Interviewer: A tryptophan sits among the hydrophobic residues of the site on our target, the flagellar assembly protein FliW from Dethiosulfovibrio. The binder is a 69-residue minibinder.

The target sequence is: MKKLSSSKVKDVSYDESDVFSFPKGIPGFEHLREWLIVGDEDSPVKWLHSVEEDVALPIAHPRTFFGNYDAKISKAALTDLKTENEEDLTVVVVLSIAGGDIKHSTVNLKAPILINSDKRLGMQIIALNENYDVRHPLFPSSSQDSGSD

The starting binder is: QRVLSEDEFIEALPYFLKQGMDLEEILKIFESNPDKYLKVMLRPPPKIEVIRDLKKLGFSSKTGLRIEN

The two are predicted to dock like this:
């Protein structure tokens, strides 16, 4: 058992079997290859937490907020994640929460993270959907108050 | 008059979602009634665990993914 060093959560212990390997890293954190998913099991929002540094990304299943979310992915992504079947994968998306200005928080619908829980693999990919955005407004009303990126 | 941090928002958001609120209702609480948010923070903290298997977390039968033809 190892202890997770974290500013986000206290008293978390894990072992190597809990770790997800990201062989290609995560864009912006390419040097961090070993990650945990940490949170309340009943919560739709969790932390994707590095085991190497105090770095954590808030993640959620995209259909928690966007009921029609359906990322189109290549067969190459399945091969990279060591499966032949997309049903073996879970999709999550990274939230960007604007502290002090919560209404302008965004979600990256364009670059979901795919997790193979059985193989202990993760990868952030670019969805093929033309209309998905990297900074999609989390709060629909705010889209009328701000420009899109 | 209290300003919420990212960590505070992330910690409280699941409580409101479990109550069946949509995101716009939650935003109204944060903008107009921060005392309701503070009431959530007085509850016992969530049970933080390592999640080993995301498939078992009760997502619908749909994955949210499809393969290009």
């Amino acid at each position: 058992m190892k202890k997770l060093s974290s500013s986000k959560v206290k008293d978390v212990s894990y072992d190597e079997s809990d770790v997800f390997s990201f062989p290609k890293g995560i864009p912006g954190f390419e040097h961090l290859r070993e990650w945990l998913i940490v949170g309340d099991e009943d919560s739709p929002v969790k932390w994707l937490h590095s085991v190497e540094e105090d770095v954590a990304l808030p993640i959620a299943h995209p259909r928690t907020f966007f009921g029609n979310y359906d990322a189109k992915i290549s067969k190459a992504a399945l091969t990279d994640l060591k499966t032949e079947n997309e049903e073996d994968l879970t999709v999550v998306v990274v939230l960007s929460i604007a502290g002090g200005d919560i209404k302008h928080s965004t979600v990256n619908l364009k670059a979901p993270i795919l997790i193979n829980s059985d193989k202990r693999l993760g990868m952030q990919i670019i969805a093929l959907n033309e209309n998905y955005d990297v900074r999609h407004p989390l709060f629909p009303s705010s889209s009328q108050d701000s420009g899109s990126d | 008059q209290r300003v919420l941090s990212e960590d505070e928002f992330i910690e409280a958001l699941p409580y409101f979602l479990k109550q069946g609120m949509d995101l716009e209702e939650i935003l109204k609480i944060f903008e107009s009634n921060p005392d309701k948010y503070l009431k959530v923070m007085l509850r016992p903290p969530p049970k933080i665990e390592v999640i080993r298997d995301l498939k078992k977390l009760g997502f619908s039968s749909k994955t949210g993914l499809r393969i290009e033809n």

How do they fit together?

Designer: Every structure and binding change here comes from a computed prediction, not a measurement. The binder's first two helices cover that tryptophan, W47, and the target's I97, I102 and F139. A long loop then runs past target I37 and G39, and a short strand pairs with the target backbone at A71 and I73.

Interviewer: The first step is E6L in the binder's first helix. Does it hurt binding?

Designer: Yes, it is predicted to hurt. The glutamate rests against target I97, while leucine also reaches P58, L95, S96 and I102. However, binder L4 loses its backbone hydrogen bond to target G100, so the extra packing may displace its neighbours.

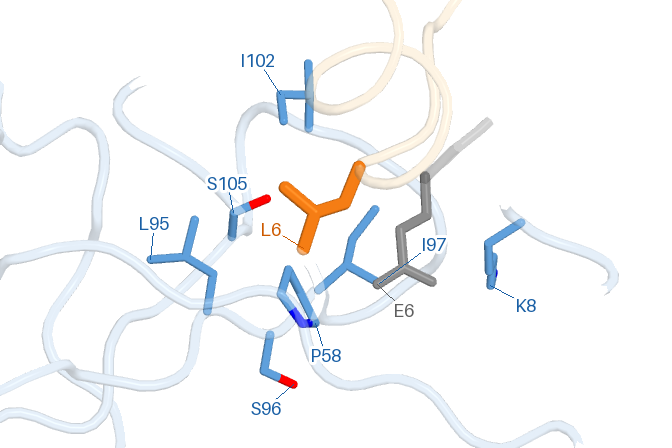
E6L beside target P58, I97 and I102, with the old side chain gray, the new one orange and target residues blue. Dashes in these pictures mark polar contacts in a single prediction; only those that persist from model to model count as bonds in the text.

Interviewer: Do E6H and the loop substitution V50R together make the association less stable?

Designer: Yes, the modelled association is less stable. Histidine keeps target I97 and adds W47, and arginine turns a simple contact with target D18 into a salt bridge. Those gains don't explain the decline, and neither substitution can be blamed alone.

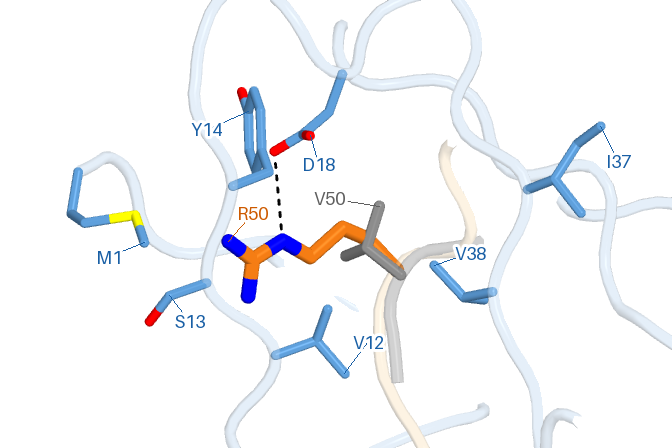
V50R near target Y14, D18 and I37.

Interviewer: Where does F9Q with R66A stand relative to the running best?

Designer: Behind it in predicted binding. In the first helix, phenylalanine touches target I97, I102 and F139, whereas glutamine keeps only I102. In the strand, alanine preserves the backbone pairing but gives up arginine's salt bridge to target D70. Either loss could matter.

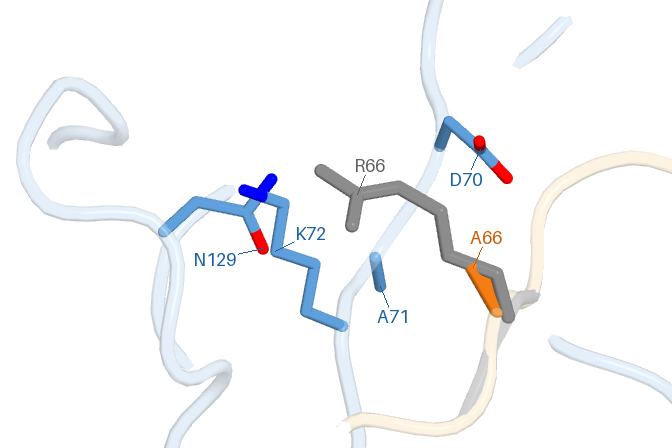
R66A beside target D70, A71 and K72.

Interviewer: Is the variant with E6I and K55Y a stronger binder than the running best?

Designer: No, it is predicted to be weaker. Isoleucine keeps target I97 and adds G99, but the loop's tyrosine only grazes target D88 and D118, losing lysine's salt bridge to D118. The bond from binder L4 to target G100 also disappears, so there are several possible causes.

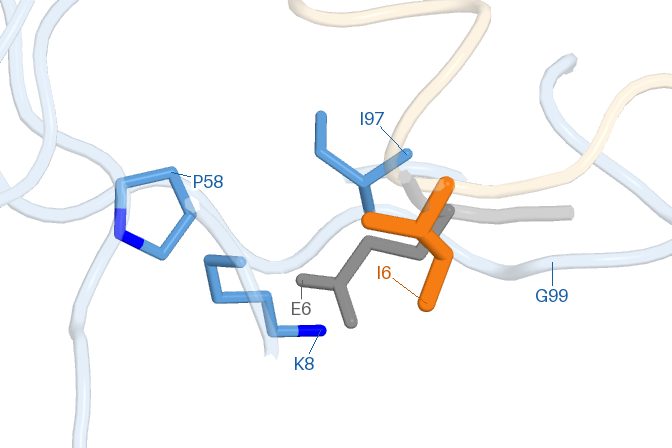
E6I near target I97 and G99.

Interviewer: Tell me whether L65I, in the strand, affects binding.

Designer: It doesn't appear to in the prediction. Both side chains lie against target I73 and V91. Isoleucine exchanges target L114 and a backbone hydrogen bond to D70 for contacts with E86 and L89, apparently an even trade. The starting design remains the running best.

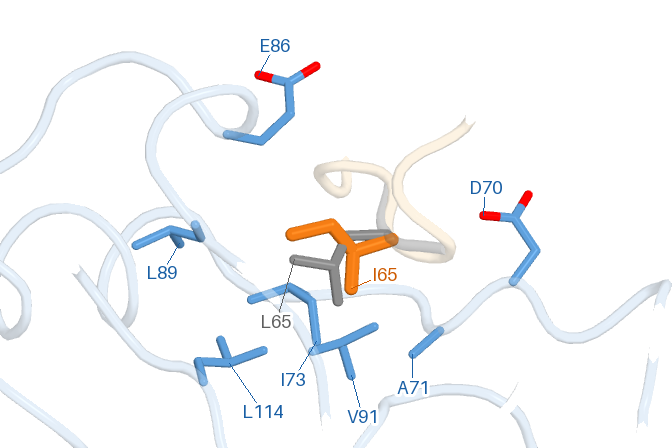
L65I among target I73, L89, V91 and L114.

Interviewer: Does F9N sacrifice binding strength?

Designer: No, predicted strength improves, and this becomes the running best. Asparagine gives up phenylalanine's contacts with target I97 and F139, keeps I102, and hydrogen-bonds to the backbone of A98 and G100. A short amide seems to suit this glycine-containing target loop. The longer glutamine, tried alongside R66A, makes no such bonds.

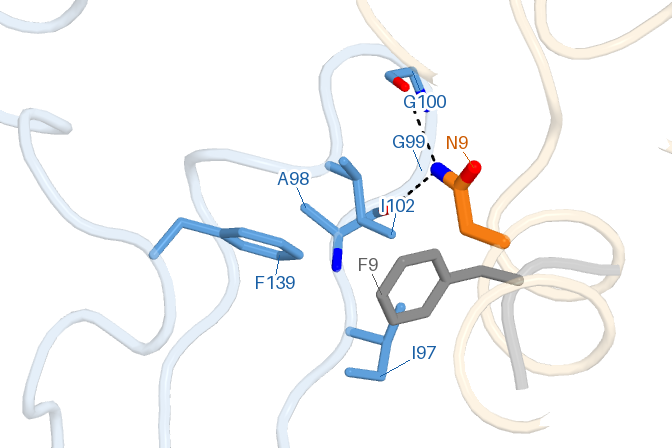
F9N beside target A98, G100 and I102.

Interviewer: With F9N carried forward, does R52Y in the long loop hurt binding?

Designer: Yes, computed binding suffers. Arginine forms a salt bridge with target D18 and a hydrogen bond to the backbone of S17. Tyrosine merely brushes target D18, F20 and S117, probably because a neutral ring cannot replace a flexible positive group beside that aspartate.

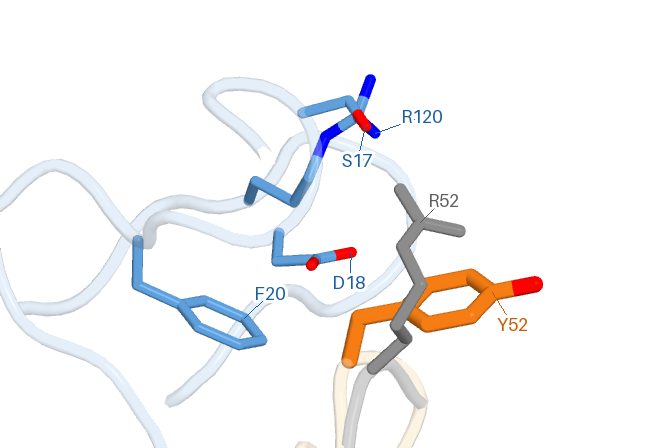
R52Y near target S17, D18 and F20.

Interviewer: Do E31D and G64A make the association less stable?

Designer: Yes, far less stable by prediction. Beforehand, binder E31 in the second helix hardly reaches target K103, and binder G64, just before the strand, bonds backbone to backbone with target A71. The variant cannot be placed reliably on the target, so there are no new contacts to read. Glycine may allow a bend that alanine resists, but the substitutions aren't separated.

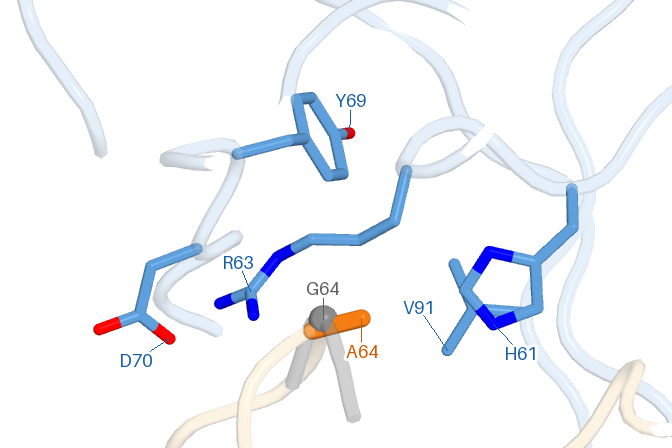
G64A near target H61, Y69 and D70.

Interviewer: Where does the loop substitution P46S stand against the running best?

Designer: Far behind in the prediction. Proline only skims target D40, whereas serine hydrogen-bonds to it through both side chain and backbone. Yet binder L4 and N9 lose their hydrogen bonds to the target loop around G100. Proline's rigidity may help position distant parts of the binder.

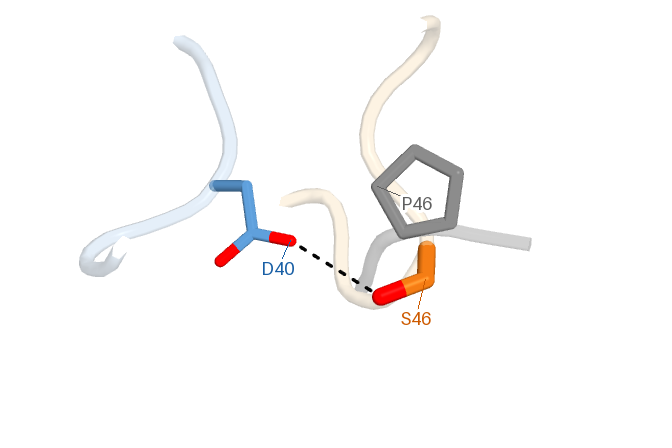
P46S beside target D40.

Interviewer: Is the variant with P14A and F30E a stronger binder?

Designer: Yes, it is predicted to be much stronger, and it becomes the running best. In the first helix, proline touches target V45, while alanine makes a backbone hydrogen bond to S43. In the second, glutamate keeps phenylalanine's contact with target I102, despite approaching the negative D101.

Binder D7, I10 and L13 also gain contacts with target K8, P58 and V45, respectively. Removing a helical proline may let that helix settle better, but the credit belongs to the pair.

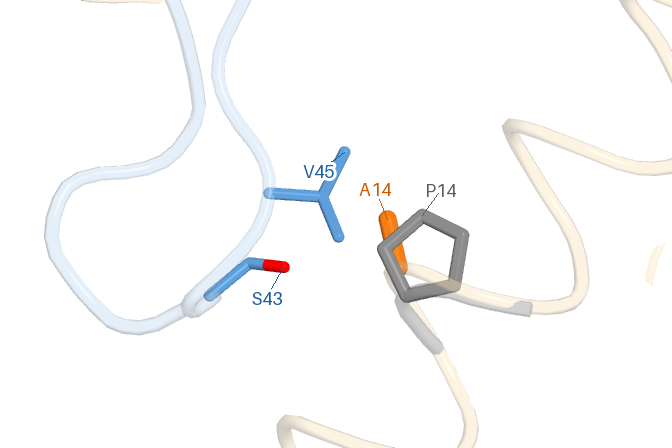
P14A beside target S43 and V45.

Interviewer: With that pair carried forward, tell me whether L65I affects binding.

Designer: The prediction suggests it doesn't. Isoleucine retains target L89 and V91, loses I73 and L114, and picks up E86. This largely hydrophobic patch seems to accept either shape, and leucine stays.

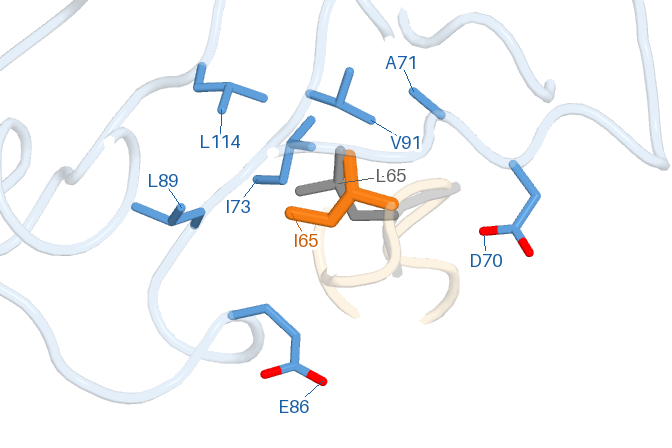
L65I among target I73, E86, L89 and V91.

Interviewer: Do I10T and S61K sacrifice binding strength?

Designer: No, predicted strength is preserved. In the first helix, threonine keeps target W47 but loses isoleucine's contacts with P58 and I97. In the loop, lysine loses serine's hydrogen bond to the backbone of target E87. The contacts don't show why this costs so little, and neither substitution is kept.

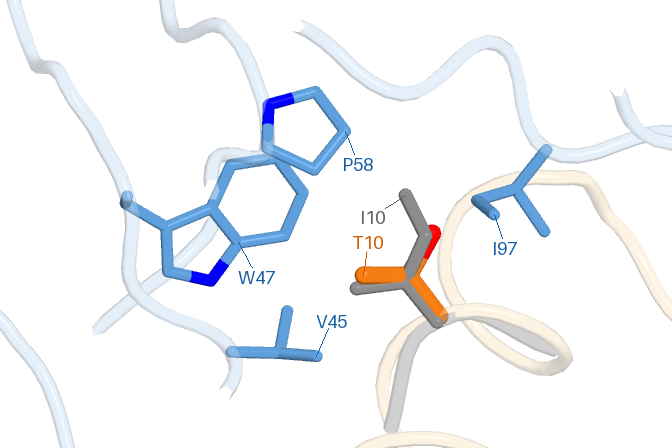
I10T near target W47, P58 and I97.

Interviewer: Does combining L65I with I67V in the strand hurt binding?

Designer: No, modelled binding is essentially unchanged, so the running best stands. Isoleucine at binder position 65 again trades target I73 and L114 for E86. Valine at 67 still reaches target I73, K75, L78 and E86, suggesting that a smaller branched side chain is enough.

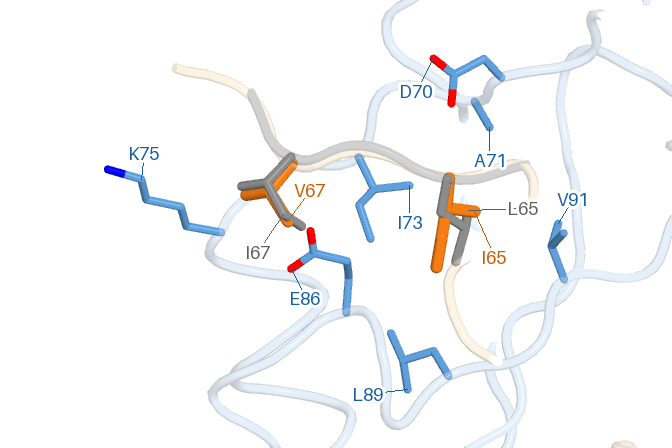
L65I and I67V near target I73, K75, E86 and V91.

Interviewer: Does E68L, just past the strand, make the association less stable?

Designer: No, computed stability is about the same, and glutamate stays. Both residues lie against target K72 and L128 and pair with the backbone of I73. That pairing needs no charge, which may explain the tolerance.

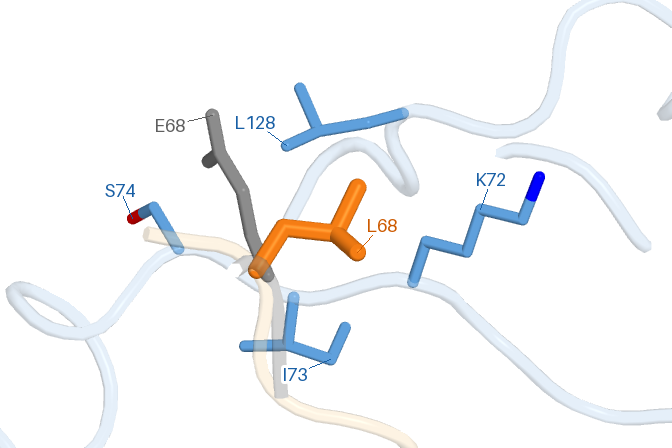
E68L beside target K72, I73 and L128.

Interviewer: Where does E6D stand relative to the running best?

Designer: It is predicted to fall behind. Glutamate now has only glancing contact with target I97, A98 and G99, while aspartate hydrogen-bonds to the G99 backbone. Elsewhere, binder L13 loses target I97, and binder R52 loses its bond to the backbone of target S17. Forming a bond with the shorter side chain may shift the binder unfavorably.

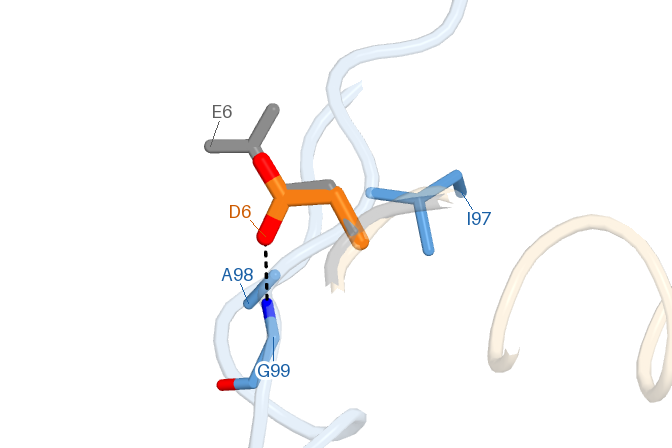
E6D beside target I97, A98 and G99.

Interviewer: Is the E49V variant a stronger binder?

Designer: No, it is predicted to be equivalent, and it isn't kept. Valine preserves the loop's backbone hydrogen bond with target G39. It removes both a like-charge approach and a packing contact with target E41, and those effects may cancel.

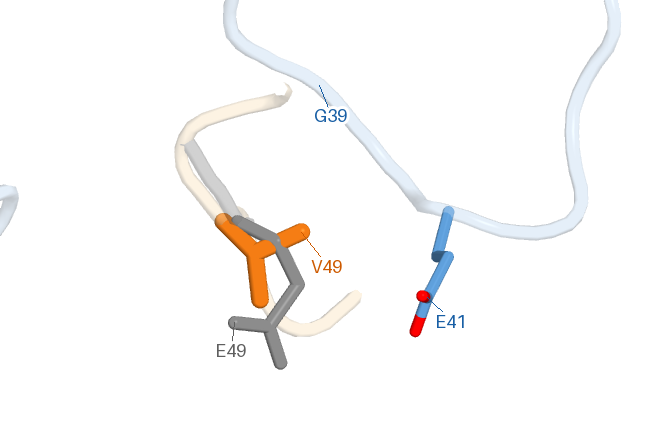
E49V near target G39 and E41.

Interviewer: Tell me whether I67V alone affects binding.

Designer: It isn't expected to. Valine loses target I73 but holds K75, L78 and E86, which seems to be sufficient packing. The running best keeps its isoleucine.

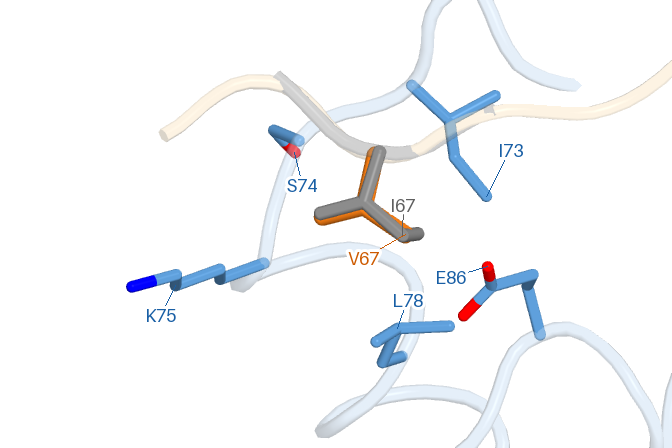
I67V among target I73, K75, L78 and E86.

Interviewer: Which design comes out best overall?

Designer: The one carrying F9N, P14A and F30E, which has a confidently modelled interface and is predicted to bind far better than the start.

Its sequence is: QRVLSEDENIEALAYFLKQGMDLEEILKIEESNPDKYLKVMLRPPPKIEVIRDLKKLGFSSKTGLRIEN

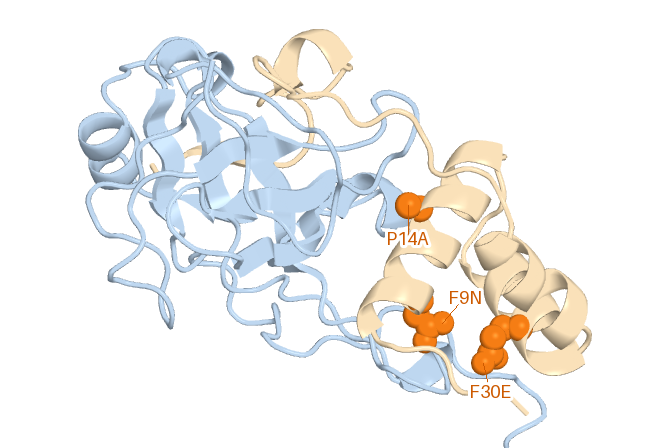
The whole final complex, with the target pale blue, the binder pale orange and the side chains from F9N, P14A and F30E as orange spheres.

Interviewer: What does this target want from a binder?

Designer: In the binder's helices, the predictions favor asparagine at 9, bonding to the target backbone at A98 and G100, and alanine at 14 together with glutamate at 30. Binder leucines 13, 17, 23 and 27 supply hydrophobic packing, though no step varies them. Glutamate is favored at 6, since every variant replacing it falls behind, alone or in a pair.

In the binder's long loop, the predictions favor proline at 46 and arginine at 52, facing target D18. Backbone pairing runs through binder positions 49, 51, 64, 66 and 68. Of those, 49 and 68 tolerate a hydrophobic replacement, while the strand's 65 and 67 accept closely related aliphatic side chains.

Paired substitutions also suggest caution about changing binder E31 and G64, or removing the salt bridges from binder K55 and R66, although none is isolated. Above all, avoid adding a local contact at the expense of the wider fit, especially the hydrogen bonds to the target loop around G100.